User: What surface does this antibody Fv cover on its target, an AB hydrolase-1 domain-containing protein from unclassified Mesotoga?

Target: MKNSVLAVIALLSTSLFAQDVPELYSAPVKKVQVGEIEMAYKVFGKGSPLLMIAGYGSPLESWDPYVVSALSKEFTVIVFDNRGIGRSTTSNATPSIELFAKGAADLVRTIGFEKVSVMG

Starting Fv: VH: EVQLVQSGAEVKKPGESLKISCKGSGYDITEHLIGWVRQMPGEGLEWLGIISTEADQTKYSPSFQGQVTISVDKSINTAYLHWSSLKASDTAMYFCAREKYIPLDYYDYMYVADPWGQGTLVTVSS VL: EIQMTQSPSTLSASVGDRVTITCRASQSISKRLAWYQQKPGKAPKLLIYKASTLQSGVPSRFSASGSGTEFTLTISGLQPDDFATYYCQQSTYNSFAFGQGTKVEIK

The predicted pose of the binder on its target:
């Protein structure tokens, strides 16, 4: 009786968890070298490419996962950790808005997007 | 180690279809572009096209537009070059290469091919 | 469309020689130039990128310079391993162009 209840709970838990997990969290983290740093990102959805730039200091998980999921139905969504944030590394370069913007552009060109729509 | 491993040599007749492969090993091919290059016997290198493996979008050399199809299957880490109807003039060595983004000045950039696949010899004869 | 023209097409040299290969672009390409070495039956190998930066593992006898429309590759003290065909290439998302190649042969 105890073992049967544990097996049912474990099966239900894994099934419910897998079905409910938003793509923002379940999509695999990818990493790529971009100049002197390694940048972490996720790409999911289908449609015109959309680069989502989180607020300064915010990792890619800071987005509302259900907003991102809705967008991913119309766009190929690109979310990332900018230099020194989350799973991305940094360099000894002086931080600036220009450096972060260049990092985002370098990332999307590295992974093969020449032009993207941007939201932030 | 990062490698691109291409499918083996092919001997075909004019009019037949052919799909040759380029499999990434040691890296995820969605991280970079993949380019295809032709080298006819005794000739130089000719760019055929590139694929944005993450976006599944292609750009072809004007000389080759409509003659070949470049595609990718991300689930098996493999890019393809495909002919629907081969011609004798398609006899050549075909290379794939990873096209890495290199930043230059502020917004300037280039791509460099590194590594290259070992090549696939395609022979089309009657 | 950007055209890349190499000279000479063929170059005969001896071990120990200093050789220079020239690549010209039909319009300015800034420093967006790479050099590749290819031996018969083998894939090309990246030597130089950004017009003058040596790829890791490339011997220091290789050097390159140029910007705009004129570029050179120089081999100082040619070795037996350097007899090959050399290609320049300009490459951006919208333009990929190889030179026709320069074959370096033993004299």
């Amino acid at each position: 009786m105890k073992n049967s209840v544990l097996a049912v709970i474990a099966l239900l838990s894994t099934s419910l968890f897998a079905q409910d997990v938003p793509e923002l969290y379940s999509a695999p983290v990818k990493k790529v070298q971009v100049g002197e740093i390694e940048m972490a990102y996720k790409v999911f959805g289908k449609g015109s490419p959309l680069l989502m730039i989180a607020g300064y200091g915010s990792p890619l998980e800071s987005w509302d996962p259900y907003v991102v999921s809705a967008l991913s139905k119309e766009f190929t969504v690109i979310v990332f950790d900018n230099r020194g944030i989350g799973r991305s590394t940094t360099s000894n370069a002086t931080p600036s808005i220009e450096l972060f913007a260049k990092g985002a552009a370098d990332l999307v060109r590295t992974i093969g997007f020449e032009k993207v729509s941007v939201m932030g | 180690e990062v490698q691109l491993v291409q499918s083996g040599a092919e001997v075909k007749k004019p009019g037949e279809s052919l799909k040759i492969s380029c499999k990434g090993s040691g890296y995820d091919i969605t991280e970079h572009l993949i380019g295809w290059v032709r080298q006819m016997p005794g000739e130089g290198l000719e760019w055929l096209g590139i694929i944005s493996t993450e976006a599944d979008q292609t750009k072809y050399s004007p000389s080759f537009q409509g003659q070949v199809t470049i595609s990718v299957d991300k689930s098996i880490n493999t890019a393809y070059l495909h002919w629907s109807s081969l011609k004798a003039s398609d006899t050549a060595m075909y290379f794939c290469a990873r096209e890495k983004y290199i930043p230059l000045d502020y917004y300037d950039y280039m791509y460099v091919a590194d590594p290259w696949g070992q090549g696939t010899l395609v022979t089309v004869s009657s | 469309e950007i055209q890349m023209t190499q000279s000479p097409s063929t170059l005969s040299a001896s071990v120990g020689d200093r050789v220079t290969i020239t690549c010209r672009a039909s319009q300015s390409i800034s420093k967006r130039l790479a050099w590749y070495q290819q031996k018969p039956g083998k894939a090309p190998k990246l030597l130089i990128y950004k017009a003058s930066t040596l790829q890791s593992g490339v011997p220091s006898r290789f050097s390159a310079s140029g910007s705009g429309t004129e570029f050179t590759l120089t081999i100082s003290g040619l070795q037996p391993d350097d007899f090959a065909t050399y290609y320049c290439q300009q490459s951006t998302y919208n333009s990929f162009a190889f030179g026709q190649g320069t074959k370096v042969e033993i004299k």

Expert: It covers a helix carrying target D106 and R109, the following loop at G112 to E114, and neighboring strands bearing K30, V32 and V43. Numbering is sequential along each chain, with HC and LC marking the binder's heavy and light chains. Every structure and binding effect here comes from computation, not experiment.

User: What happens with HC E31N, HC S52R and LC Y93F?

Expert: This mutant is predicted to weaken binding greatly, with no reliable pose. In the baseline, HC E31 only grazes the target, HC S52 hydrogen-bonds to the target G112 backbone, and LC Y93 rests against target E114. Arginine may be too bulky beside that loop, but the substitutions cannot be separated.

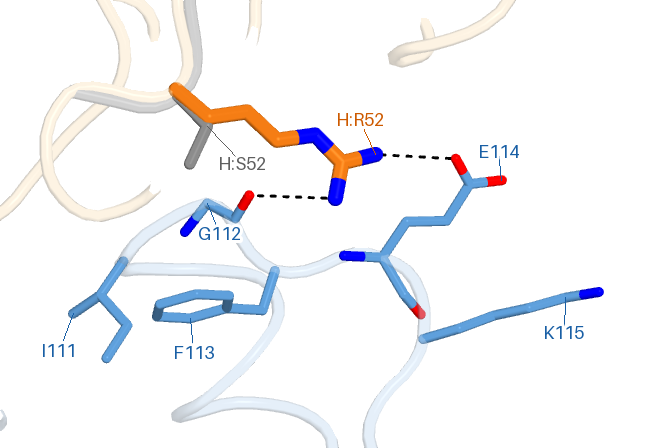
HC S52R near target I111 to K115, with the old side chain gray, the new one orange and target residues blue. Dashes in these pictures mark polar contacts in a single prediction; a bond that most other predictions lack is treated as absent in the text.

User: And HC E54Q?

Expert: It outperforms in silico and becomes the baseline. This CDR-H2 position gives up a salt bridge to target K30 while still packing against target V43 and F113. The contacts alone do not explain the gain; perhaps a neutral amide is easier to bury beside hydrophobic residues.

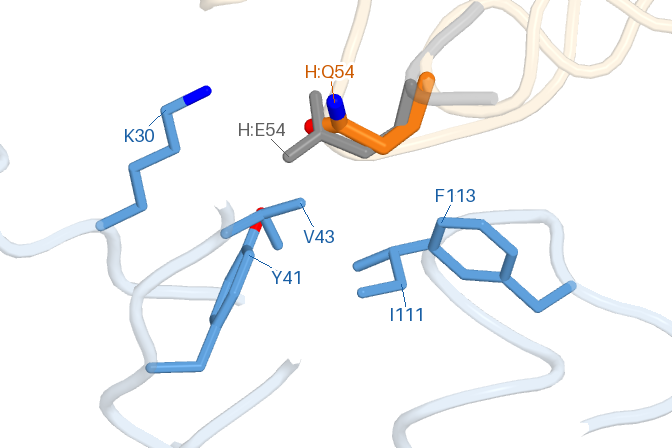
HC E54Q with target K30, V43 and F113.

User: How about HC D28K with HC Y109N?

Expert: The pair brings a large predicted loss and no dependable placement. HC D28 forms a salt bridge with target K30, which lysine would probably repel. HC Y109 lies against target R109, and asparagine offers less surface. Either could be responsible.

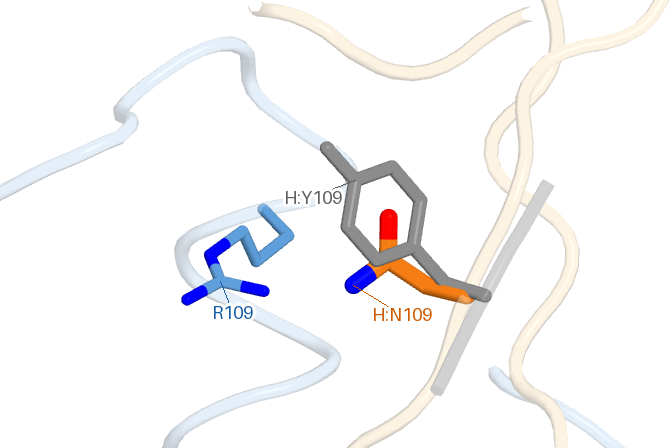
HC Y109N beside target R109.

User: What do HC Y101P and HC Y106D do?

Expert: They underperform badly in silico, leaving the pose uncertain. In CDR-H3, HC Y101 hydrogen-bonds to target D106 and packs against D106, R109 and T110, while the HC Y106 backbone bonds to target K102. Proline lacks the hydroxyl and aromatic ring and may distort the loop, though aspartate could also contribute.

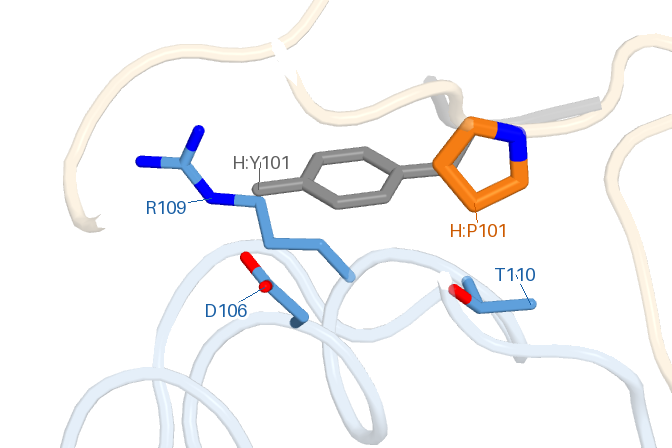
HC Y101P, overlaid on the baseline pose, with target D106, R109 and T110.

User: What about HC E31N with HC S52Q?

Expert: This mutant is predicted to strengthen binding, and both substitutions carry forward. HC N31 turns a glancing contact in CDR-H1 into hydrogen bonds with target Y41 and the K31 backbone, plus packing on V32. HC Q52 trades serine's bond to target G112 for one to the I111 backbone and leans on G112 and F113.

Elsewhere, HC Y107 and LC N94 gain hydrogen bonds to target R109 and E114, while some packing is lost. Amides can both donate and accept hydrogen bonds, which plausibly suits this exposed backbone, but neither earns sole credit.

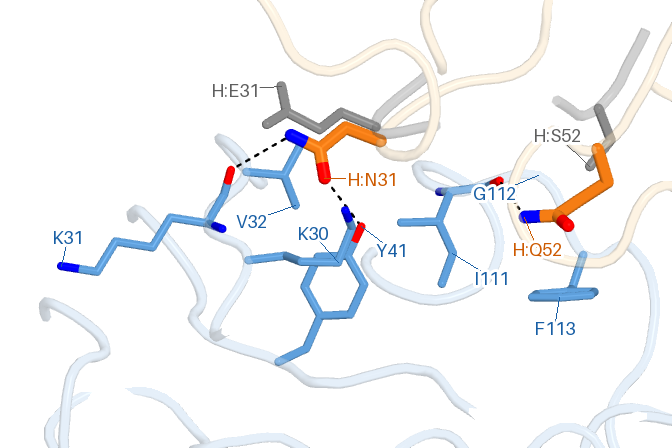
HC E31N and HC S52Q with target K31, V32, Y41 and I111 to F113.

User: Does HC Y106F alone matter?

Expert: Predicted binding is essentially unchanged, so the baseline stays. Tyrosine now only brushes target K102, whereas phenylalanine packs against A101 and K102. The HC Y107 backbone bond to target R109 disappears, possibly offsetting that.

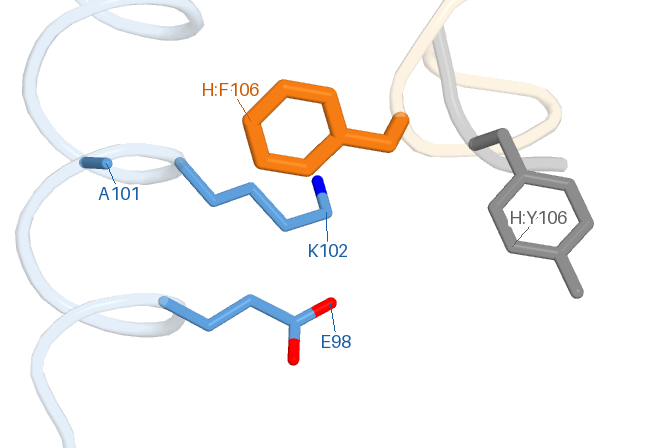
HC Y106F near target E98, A101 and K102.

User: And HC Y106F with HC K100E and LC S30T?

Expert: The result is a predicted loss. HC F106 packs against target A101 and K102, and its backbone bonds to R109 in place of HC Y107. Neither HC 100 nor LC 30 holds a stable contact before or after, so the contacts leave this unexplained.

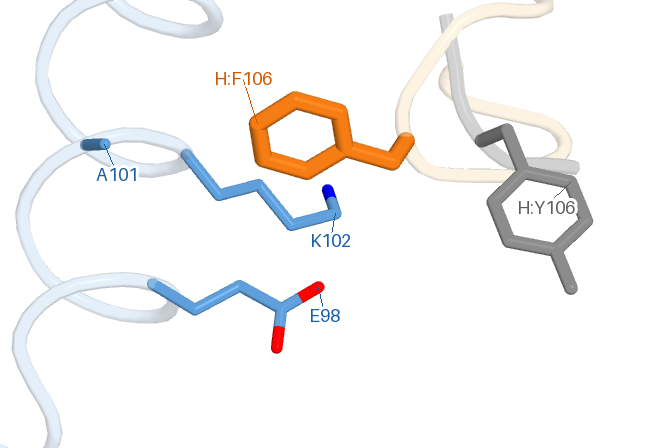
HC Y106F in this mutant, with target E98, A101 and K102.

User: How does HC H32I fare?

Expert: It is predicted to weaken binding sharply, and no trustworthy pose emerges. HC H32 only skims target V32, T110 and I111, too little to explain this. Branched isoleucine may fit poorly where a flat, polar ring sits, or may disturb CDR-H1.

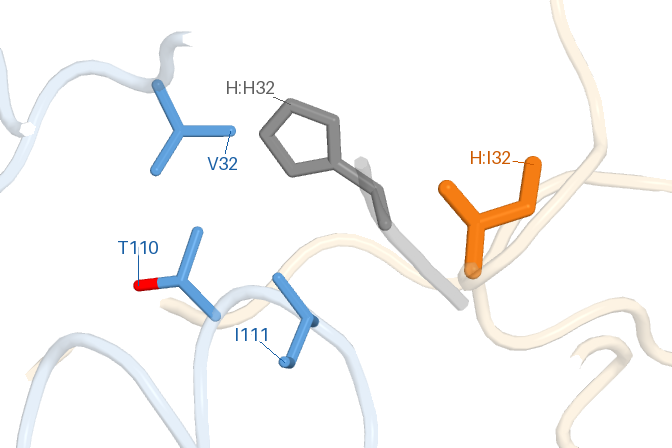
HC H32I with target V32, T110 and I111.

User: What about just HC K100E and HC Y106F?

Expert: That underperforms in silico. HC F106 merely grazes target E98, the HC Y107 bond to target R109 is lost, and HC 100 still makes no lasting contact. Since HC Y106F alone is neutral, the charge reversal is the likely cause, perhaps by reshaping CDR-H3.

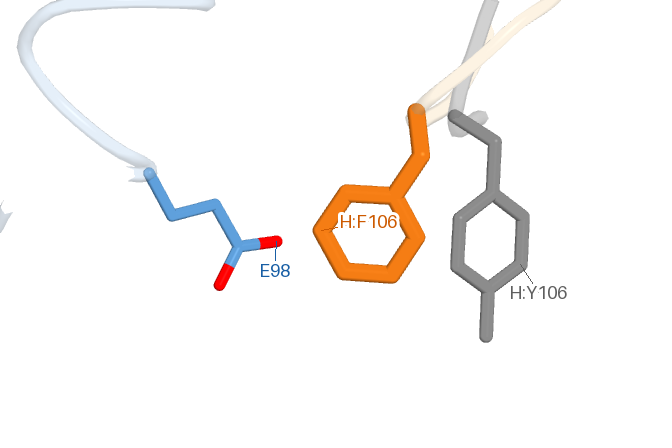
HC Y106F near target E98.

User: And HC Y101W, HC Y109R and LC Y93H?

Expert: A large predicted loss follows, without a credible pose. The three tyrosines contact the target helix and E114. Tryptophan lacks the hydroxyl that HC Y101 can offer target D106, and HC R109 would put like charges together at target R109. Both are plausible causes, but neither is isolated.

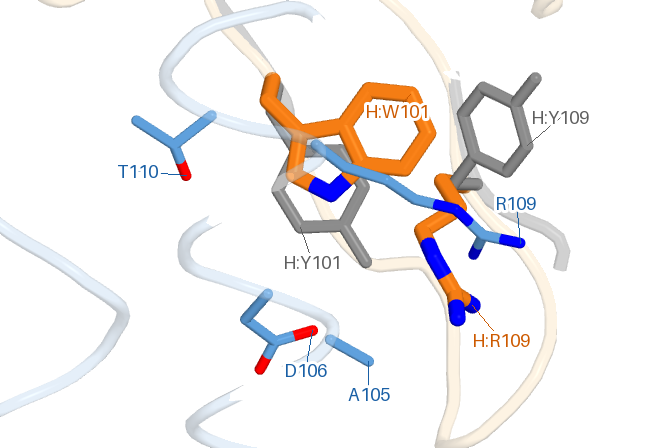
HC Y101W and HC Y109R, overlaid on the baseline pose, with target D106, R109 and T110.

User: What comes of HC N31S, HC Y109H and LC Y93R?

Expert: They perform about level in silico, and the baseline stands. HC S31 still touches target V32 but loses both of asparagine's hydrogen bonds, and the HC Y107 bond also goes. HC H109 keeps a ring against target R109. LC R93 stays against target E114 and adds a bond to the G112 backbone, while HC Q54 gains one to target K30. These changes may cancel.

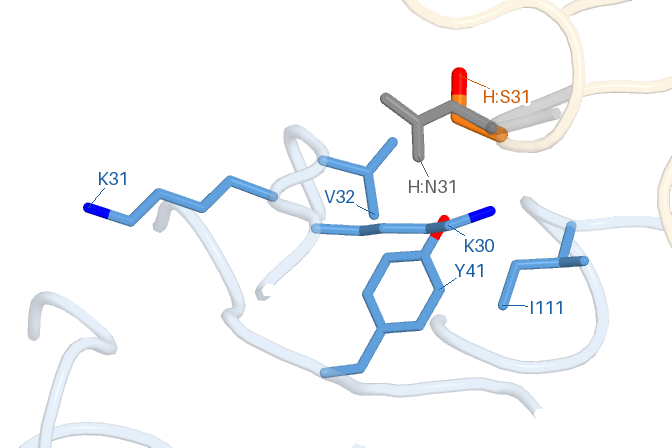
HC N31S with target K31, V32 and Y41.

User: How about HC Q54W?

Expert: It heavily underperforms in silico, with no convincing placement. Glutamine fits against target V43. Both it and similarly sized glutamate allow a pose, so tryptophan is probably too large.

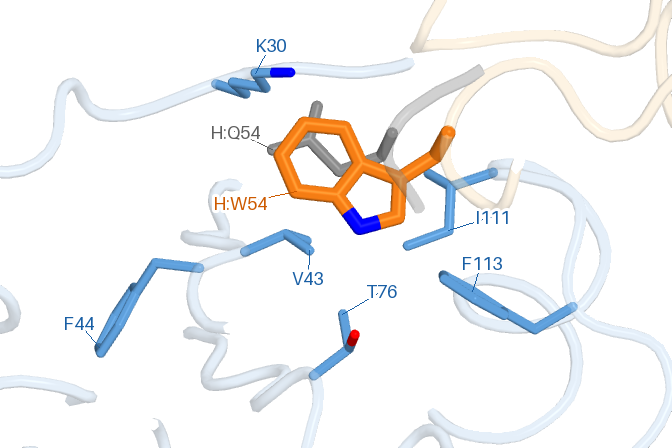
HC Q54W with target K30, V43 and F113.

User: And LC S91A?

Expert: Predicted binding holds steady, so it is not kept. Neither serine nor alanine at this CDR-L3 position engages the target consistently.

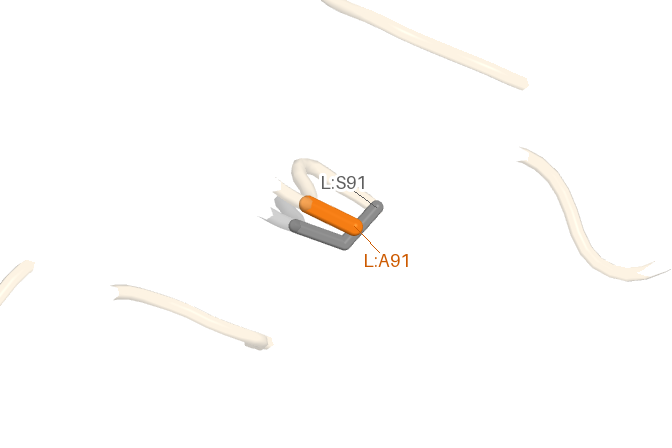
LC S91A, with no target residue close enough to draw.

User: What about HC Y106F, HC M110F and LC T92D?

Expert: This is a predicted gain, and all three enter the baseline. HC F106 packs against target K102 and A105, and its backbone bonds to R109. HC K59 gains a salt bridge to target E114 and HC Y111 settles against target R109, while HC Y107 and LC N94 lose their bonds. HC 110 and LC 92 make no persistent contact before or after. With HC Y106F neutral alone, one or both may help indirectly by positioning the loops.

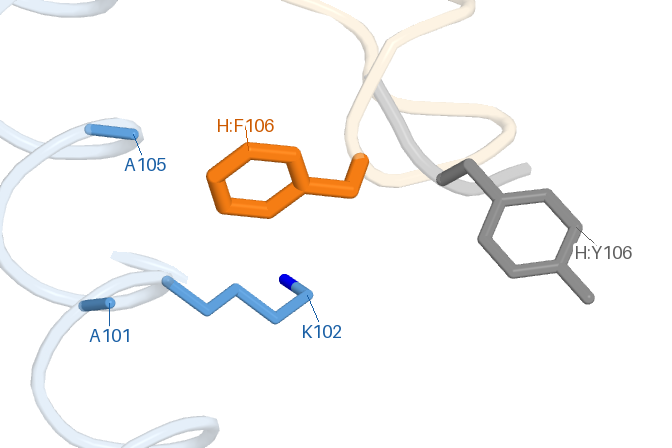
HC Y106F with target A101, K102 and A105.

User: Which design is best overall?

Expert: That one, which far outperforms the start in silico and has a confidently modelled interface. It carries HC E31N, S52Q, E54Q, Y106F and M110F, plus LC T92D.

Final Fv: VH: EVQLVQSGAEVKKPGESLKISCKGSGYDITNHLIGWVRQMPGEGLEWLGIIQTQADQTKYSPSFQGQVTISVDKSINTAYLHWSSLKASDTAMYFCAREKYIPLDFYDYFYVADPWGQGTLVTVSS VL: EIQMTQSPSTLSASVGDRVTITCRASQSISKRLAWYQQKPGKAPKLLIYKASTLQSGVPSRFSASGSGTEFTLTISGLQPDDFATYYCQQSDYNSFAFGQGTKVEIK

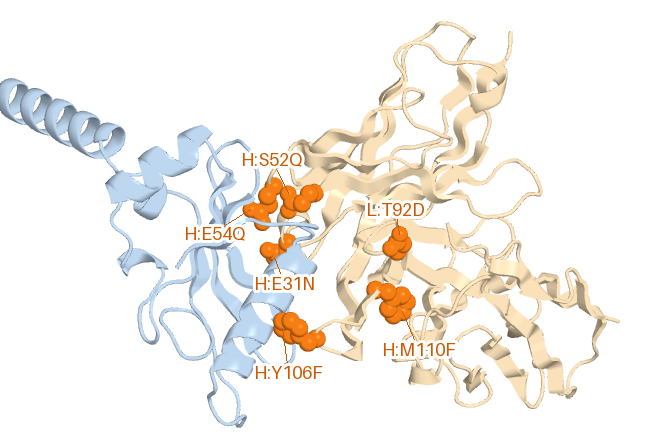
The final complex, with the target pale blue, the binder pale orange and side chains that differ from the start as orange spheres.

User: So what does this target want from a binder?

Expert: The predictions favor modest-sized neutral amides at HC 31, 52 and 54, along the target's strands and loop. They favor rings against its helix: tyrosine at HC 101 by target D106, tyrosine or phenylalanine at HC 106, and HC Y109 and Y111 by target R109. Complementary charges flank the site, with HC D28 at target K30 and HC K59 at target E114.

They argue against tryptophan at HC 54, isoleucine at HC 32 and probably glutamate at HC 100. Less certainly, since these appear only in combinations, they disfavor arginine at HC 52, replacing HC Y101, and positive charges facing target K30 or R109.